Antibody Fv designs against a DUF4286 family protein

The binder covers two helical stretches and the neighboring loops of a DUF4286 family protein from Alphaproteobacteria bacterium, a surface that mixes charged and nonpolar side chains. The binder is an antibody Fv with a heavy chain (HC) and a light chain (LC), each numbered sequentially. Every structure and every effect on binding here comes from computation, not experiment.

Target sequence, possibly one domain of the protein: MIYTVEVRRIGGNLPSLMSQMRTWLDHSRFEPDAFRYSVGSPATTFRLDFKVEEEAVAFAKSFGGRILGSFDHARPAARASAAG

Starting design: VH: DVQLQESGPSLVKPSQTLSLTCSVTGDSITNIFWSWIRKFPGNRLEYMGYVFDADLTHYNPSLKSRISITRDTSKNQYYLDLNSVTTEDTATYYCANGAGDYWGQGTLVTVSA VL: DIVLTQSPATLSVTPGNSVSLSCRASQSVRRRLHWYQQKSHESPRLLIKFASQSMSGIPSRFSGSGSGTDFTLSINSVETEDFGMYFCQQTLSPSRTFGGGTKLEIK

A model of the two together, with the target as the first chain:
């Protein structure tokens, strides 16, 4: 079962936000199955896949995200766009 | 620079509730996991559980009926309550952040009649 | 729950020699396995996170390896300050279980 969290942000500093997300994941000792983002207009959309529901809920609460649902399989992982 | 400090009684009688406080300075306790861990006299560590907020906690199954971990964000503190203690609960109790890179100094709690 | 089995329980070593400490999980924890050191009268100190990522300030003689179920903490050229307890911890499940520990002592 995969829980996908979506976080949308309008504006802001993308490298800083990604750093905050990765720092939070590290400090929680979470490692998501996928970390994807898409830069768009007006918003950048982040989607993270978790195997553990509690991790997904905590991430969503921390970053103002929403859980899109649960899936039987991991969605195709985007390349780690954290190369930013 | 985050610091954690445990406080509470060092001696508790069997059947009573063990109540400890962890005071956190240098960062807010919101949006992060906070843990209680204990070390028994035989050098075994036991993860007791964590709190994120009132709706998101986890307790060690061996303690689930006896343990409660709560927080007070206005005081920047979180708490351990362990009910119905026995001498087997004698241990050094630690608070720690979810990352495990900041720990309190530990407090020895002895359960004795 | 995920059980972590550490071996050996006690490891006697002469300073200057190298050692390896084992942690085996009852099921895959992927790379969510972390190593702690605890010396007498001190709080645990995180050495290695996510199987192989050294924490800042940790001597380079400490290294971690493994994934899935079998993990190793290696100490190259043990120093006298390295003696104490070593614990592994998994964070794949919310139970965040510790292993039973390995005591590293002077031979």
């Amino acid at each position: 079962m995969i829980y996908t969290v979506e976080v949308r942000r309008i504006g802001g500093n993308l490298p800083s936000l990604m750093s905050q997300m990765r720092t939070w994941l590290d400090h929680s000792r979470f490692e998501p199955d996928a970390f994807r983002y898409s830069v768009g207009s007006p918003a950048t959309t982040f989607r993270l896949d978790f195997k553990v529901e509690e991790e997904a809920v905590a991430f969503a609460k921390s970053f103002g995200g929403r859980i899109l649902g649960s899936f039987d399989h991991a969605r195709p992982a985007a390349r780690a766009s954290a190369a930013g | 620079d985050v610091q954690l400090q445990e406080s509470g009684p060092s001696l508790v009688k069997p059947s009573q509730t063990l109540s400890l406080t962890c005071s956190v300075t240098g960062d807010s306790i919101t949006n992060i996991f906070w843990s209680w861990i204990r070390k028994f006299p035989g050098n075994r560590l036991e993860y007791m559980g964590y709190v994120f907020d009132a709706d998101l906690t986890h307790y060690n199954p061996s303690l689930k009926s006896r343990i409660s971990i709560t927080r007070d964000t206005s005081k920047n503190q979180y708490y351990l309550d362990l009910n119905s203690v026995t001498t087997e609960d004698t241990a050094t109790y630690y608070c720690a952040n979810g990352a495990g890179d900041y720990w309190g100094q530990g407090t020895l709690v002895t359960v004795s009649a | 729950d995920i059980v972590l089995t550490q071996s050996p329980a006690t490891l006697s070593v002469t300073p200057g020699n190298s050692v390896s400490l084992s942690c085996r999980a009852s099921q895959s924890v992927r790379r969510r396995l972390h190593w702690y050191q605890q010396k007498s009268h001190e709080s645990p100190r995180l050495l290695i996170k996510f199987a192989s990522q050294s924490m800042s300030g940790i001597p380079s003689r400490f290294s971690g390896s493994g994934s899935g179920t079998d993990f190793t903490l290696s100490i190259n050229s043990v120093e006298t300050e390295d003696f104490g307890m070593y614990f592994c911890q998994q964070t794949l499940s919310p139970s965040r279980t510790f292993g039973g520990g390995t005591k590293l002592e002077i031979k």

In the starting model, HC F33, F52 and L56 gather around target A58 on one helix, and HC D53 pairs with target K61. LC H34, K49, F50 and T91 surround target R29 in a loop, while LC R31 and R32 pair with target E31 and E55. A script chooses the mutations and applies them to the current lead, initially the starting design.

After HC A99G and LC R30G, the predicted affinity for the target is higher, and this design becomes the current lead. In CDR-H3, glycine gives up alanine's side-chain contact with target H27 but keeps the backbone hydrogen bonds to H27 and R29. HC D101 also gains a salt bridge with target R29. In CDR-L1, losing the arginine removes a salt bridge with target D33, along with a positive charge close to target K51. Less repulsion or the new salt bridge could explain the gain, but the mutations are not tested separately.

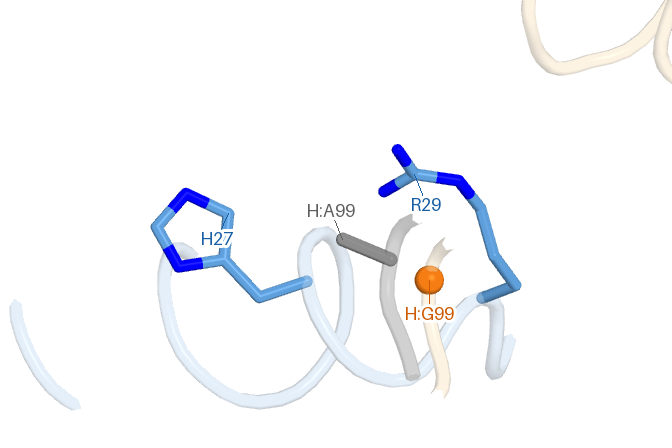
HC A99G beside target H27 and R29, with the old side chain gray, the new one orange and target residues blue. In every panel, a dashed line is a polar contact in that particular model; the text counts only contacts that most of the models share.

The LC R32F variant versus the current lead: the variant is predicted to bind far more weakly and is dropped. This CDR-L1 arginine forms a salt bridge with target E55, hydrogen-bonds to the R29 backbone and lies against E31. Phenylalanine offers neither a charge nor a side-chain donor, which probably matters beside these glutamates. The variant cannot be placed reliably on the target, so its own contacts are unknown.

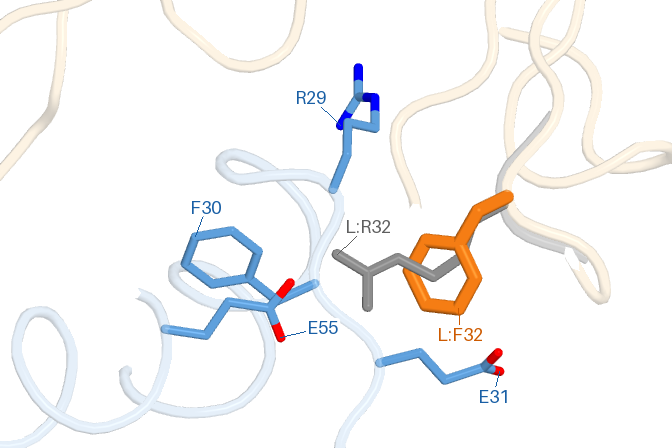
LC R32F laid onto the earlier design's pose, with target R29, F30, E31 and E55.

The short version for HC F52Y: likely worse binding, so the lead stands. Both rings at this CDR-H2 position rest against target A58 and K61. Tyrosine adds a hydrogen bond to target S62, and LC P94 picks up target V52, but HC N31 loses its contact with S62. The hydroxyl may displace a useful neighbor, or fail to repay the cost of leaving water.

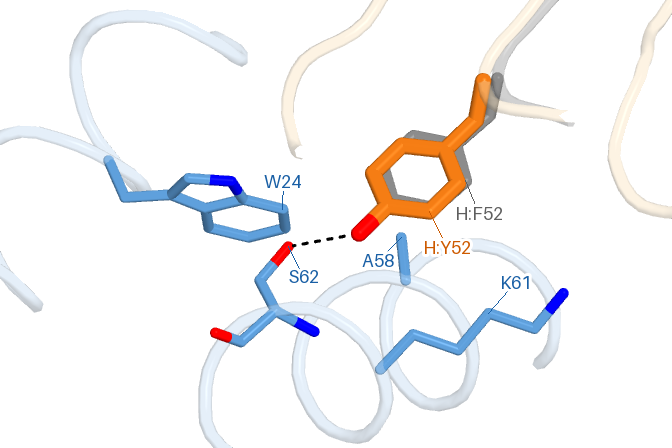
HC F52Y with target W24, A58, K61 and S62.

After HC D53N and LC R96K, the computed affinity is much lower, and neither mutation is kept. In the lead, D53 in CDR-H2 forms a salt bridge with target K61, and R96 in CDR-L3 hydrogen-bonds to the target S28 backbone. Asparagine removes the negative charge, while lysine has less reach and fewer donors than arginine. With no dependable model of the complex, either could be responsible.

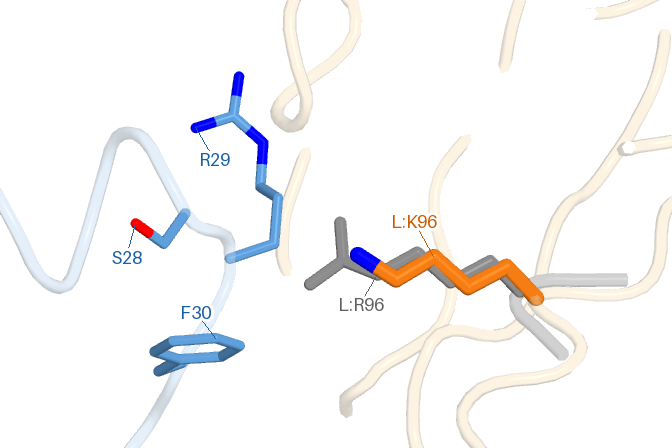
LC R96K laid onto the earlier design's pose, with target S28, R29 and F30.

Set against the current lead, the variant with HC L56I and LC R96E is predicted to bind more weakly and is set aside. Isoleucine in CDR-H2 keeps leucine's contacts with target E54, V57 and A58 and adds K61, but the glutamate loses arginine's bond to target S28. Elsewhere, HC D55 gains a salt bridge with target K61 and CDR-H3 forms new hydrogen bonds. Meanwhile HC D101 loses its salt bridge with target R29, HC F33 leaves target W24, and HC D53 sits less snugly against K61. So broad a rearrangement cannot be assigned to one mutation.

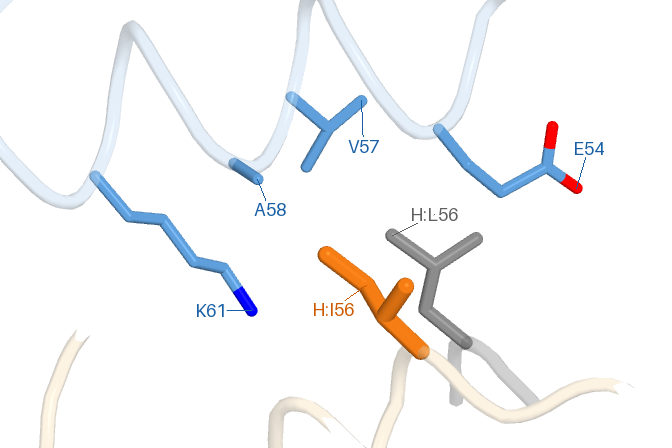
HC L56I with target E54, V57, A58 and K61, the old binder laid onto the new pose.

For HC D55E with LC H34I, the short version is likely better binding, and both carry forward. The CDR-H2 aspartate only grazes target K61, whereas glutamate, one carbon longer, forms a salt bridge. Isoleucine in CDR-L1 lies against target R29, as histidine does. HC G99 loses its backbone bond to target H27, and LC T91 its bond to the R29 backbone. The added charge pair is a plausible source of the gain, though it is not isolated.

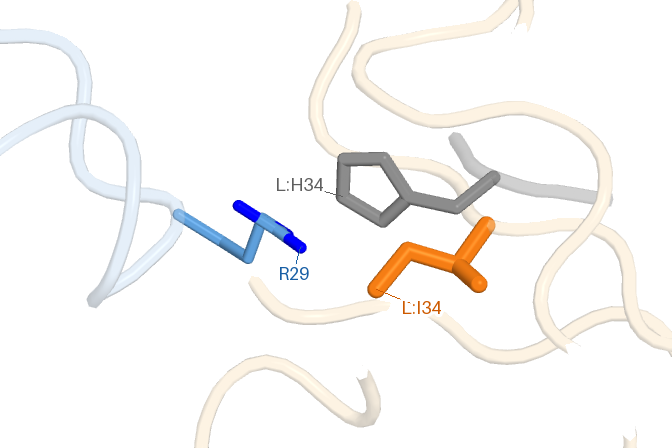
LC H34I with target R29.

After HC E55Q and LC F50D, the predicted affinity falls sharply, and the lead is unchanged. Glutamine removes the charge that pairs with target K61. In CDR-L2, aspartate replaces a ring lying across target D26, R29 and F30, shrinking the contact surface and possibly repelling D26. Both losses could matter, but the variant's placement is too uncertain to show its contacts.

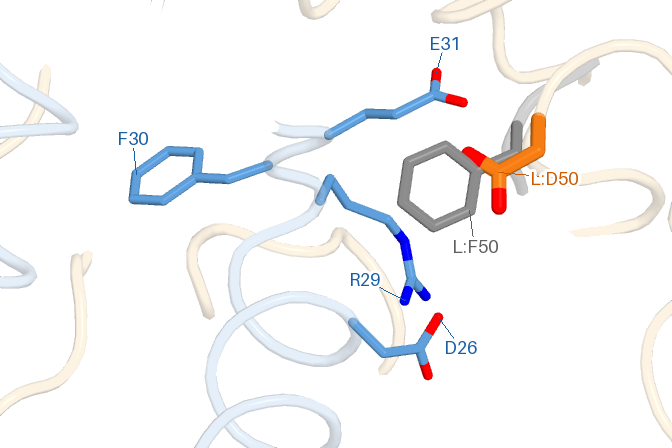
LC F50D with target D26, R29, F30 and E31.

The LC T91L variant versus the current lead: the variant is predicted to bind more tightly and takes over. By now this CDR-L3 threonine only brushes target R29 and E55. Leucine settles against R29, while LC I34 loses its contact there. An arginine has a long hydrocarbon stem beneath its charged tip, and the larger nonpolar side chain probably covers it better.

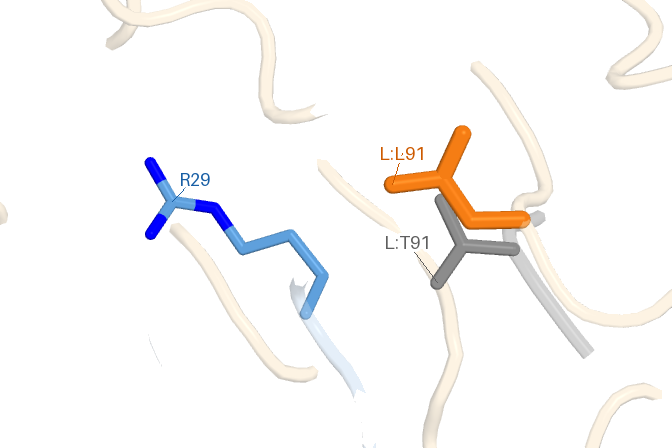
LC T91L with target R29.

The short version for HC Y50G with HC F52L: likely much worse binding, so both are discarded. In the lead, Y50 has only a marginal contact with target E54, while F52 covers target A58 and K61. Removing both rings from CDR-H2 may leave a gap or loosen the loop. No reliable complex emerges, and their separate costs are unknown.

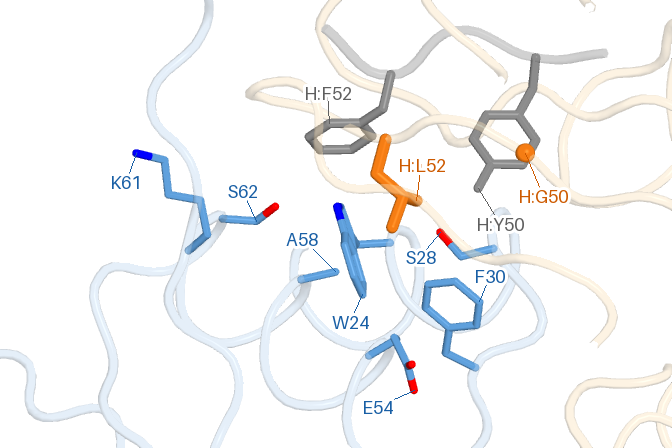
HC F52L and HC Y50G with target W24, F30, E54, A58 and K61 among the residues drawn.

After HC F33Y, the modelled affinity is lower, and phenylalanine stays. Tyrosine preserves this CDR-H1 ring's contacts with target F30 and A58 and adds a hydrogen bond to the E54 backbone. The contacts alone do not explain the loss. As at HC 52, burying a hydroxyl may cost more than its bond returns.

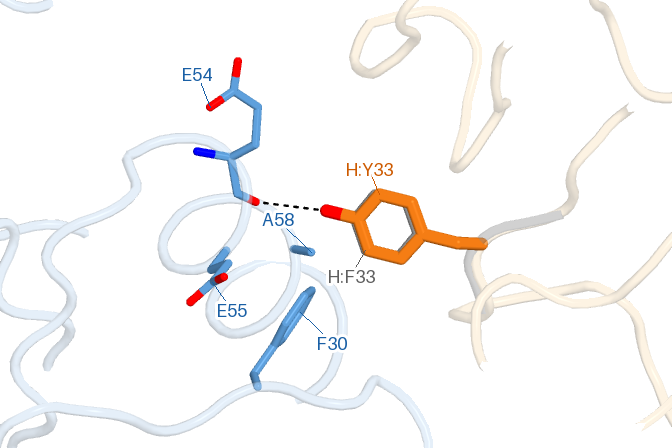
HC F33Y with target F30, E54, E55 and A58.

Compared with the current lead, the variant combining HC F33Y and LC I34H is predicted to bind far more weakly and is not kept. It has no trustworthy position on the target. HC F33 in the lead touches target F30 and A58, but LC I34 has no persistent target contact. Because the drop exceeds that of F33Y alone, histidine seems to add a cost, perhaps by fitting poorly near LC L91.

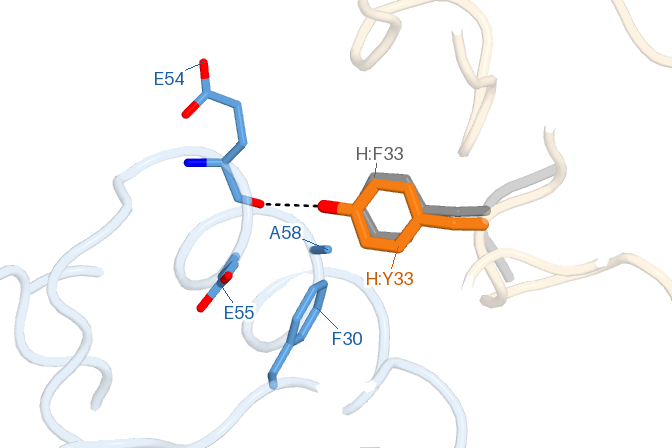
HC F33Y with target F30, E54, E55 and A58.

In short, for HC F33Y with LC M55D: likely much worse binding, and the lead holds. Tyrosine still meets target F30 and A58, this time without the backbone hydrogen bond. In CDR-L2, methionine skims target R29, but aspartate makes no lasting contact despite its opposite charge. New contacts of HC Y50 with target E54 and LC I34 with target R29 do not compensate. An unpaired charge may be adding to the tyrosine's penalty.

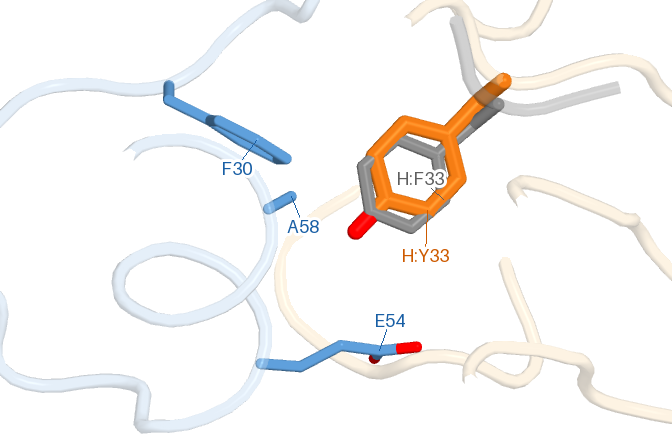
HC F33Y with target F30, E54 and A58.

After LC R32F, now made on the updated lead, the predicted affinity is again far lower, and arginine stays. Here it lies against target F30 and forms the salt bridge with target E55, while the variant again has no credible placement. That salt bridge is common to both leads, making it the likeliest reason arginine is preferred.

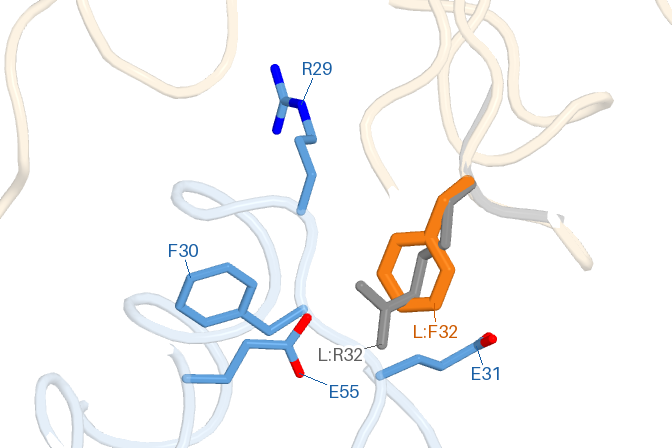
LC R32F laid onto the earlier design's pose, with target R29, F30, E31 and E55.

The variant with LC M55D and LC L91T versus the current lead: weaker predicted binding, so neither is adopted. Aspartate again loses methionine's light touch on target R29 and finds no partner, and threonine only grazes R29 where leucine sits against it. This agrees with the earlier gain from LC T91L, although the aspartate may share the cost.

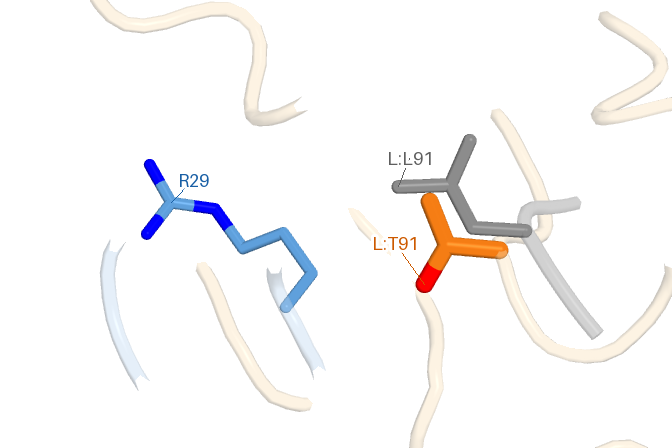
LC L91T with target R29.

The short version for HC L56K: likely much worse binding, and leucine is retained. Leucine covers target E54 and A58, whereas lysine touches only target V57 and forms no salt bridge with the nearby glutamates. LC R32 gains packing and a backbone hydrogen bond at target E31, which is not enough. This position appears to need nonpolar cover more than a positive charge.

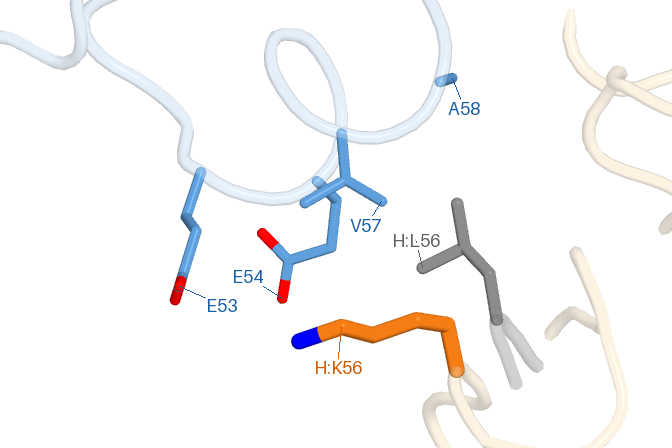
HC L56K with target E53, E54, V57 and A58.

The best design overall carries HC D55E and A99G with LC R30G, H34I and T91L. It is predicted to bind far better than the start, and its interface is modelled with confidence.

Final design: VH: DVQLQESGPSLVKPSQTLSLTCSVTGDSITNIFWSWIRKFPGNRLEYMGYVFDAELTHYNPSLKSRISITRDTSKNQYYLDLNSVTTEDTATYYCANGGGDYWGQGTLVTVSA VL: DIVLTQSPATLSVTPGNSVSLSCRASQSVGRRLIWYQQKSHESPRLLIKFASQSMSGIPSRFSGSGSGTDFTLSINSVETEDFGMYFCQQLLSPSRTFGGGTKLEIK

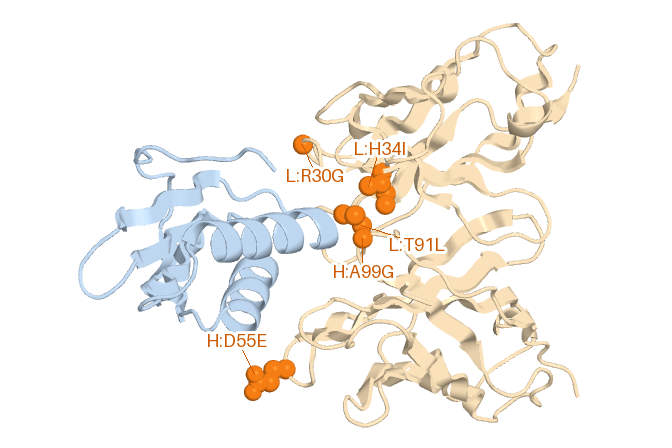
The whole final complex, target pale blue and binder pale orange, with side chains that differ from the start as orange spheres.

On the helix around target A58, the predictions favor nonpolar cover from phenylalanines at HC 33 and 52 and leucine at HC 56. Around target R29, they favor leucine at LC 91, in a site that also holds the LC F50 ring, the HC G99 backbone and the HC D101 carboxylate. Glycines at HC 99 and LC 30 and isoleucine at LC 34 belong to favored pairs of mutations, so their individual value is less certain.

Charges appear to help where they reach a partner. The clearest case is arginine at LC 32 facing target E55. The final model also pairs HC D53 and E55 with target K61, LC R31 with target E31, and LC K49 with target D26.

The predictions argue against tyrosine at HC 33 or 52, even when it adds a hydrogen bond, against lysine at HC 56, and against phenylalanine at LC 32. On evidence from paired mutations only, they also discourage neutralizing the acids beside target K61, replacing LC R96, stripping rings from CDR-H2, or placing aspartate at LC 50 or 55.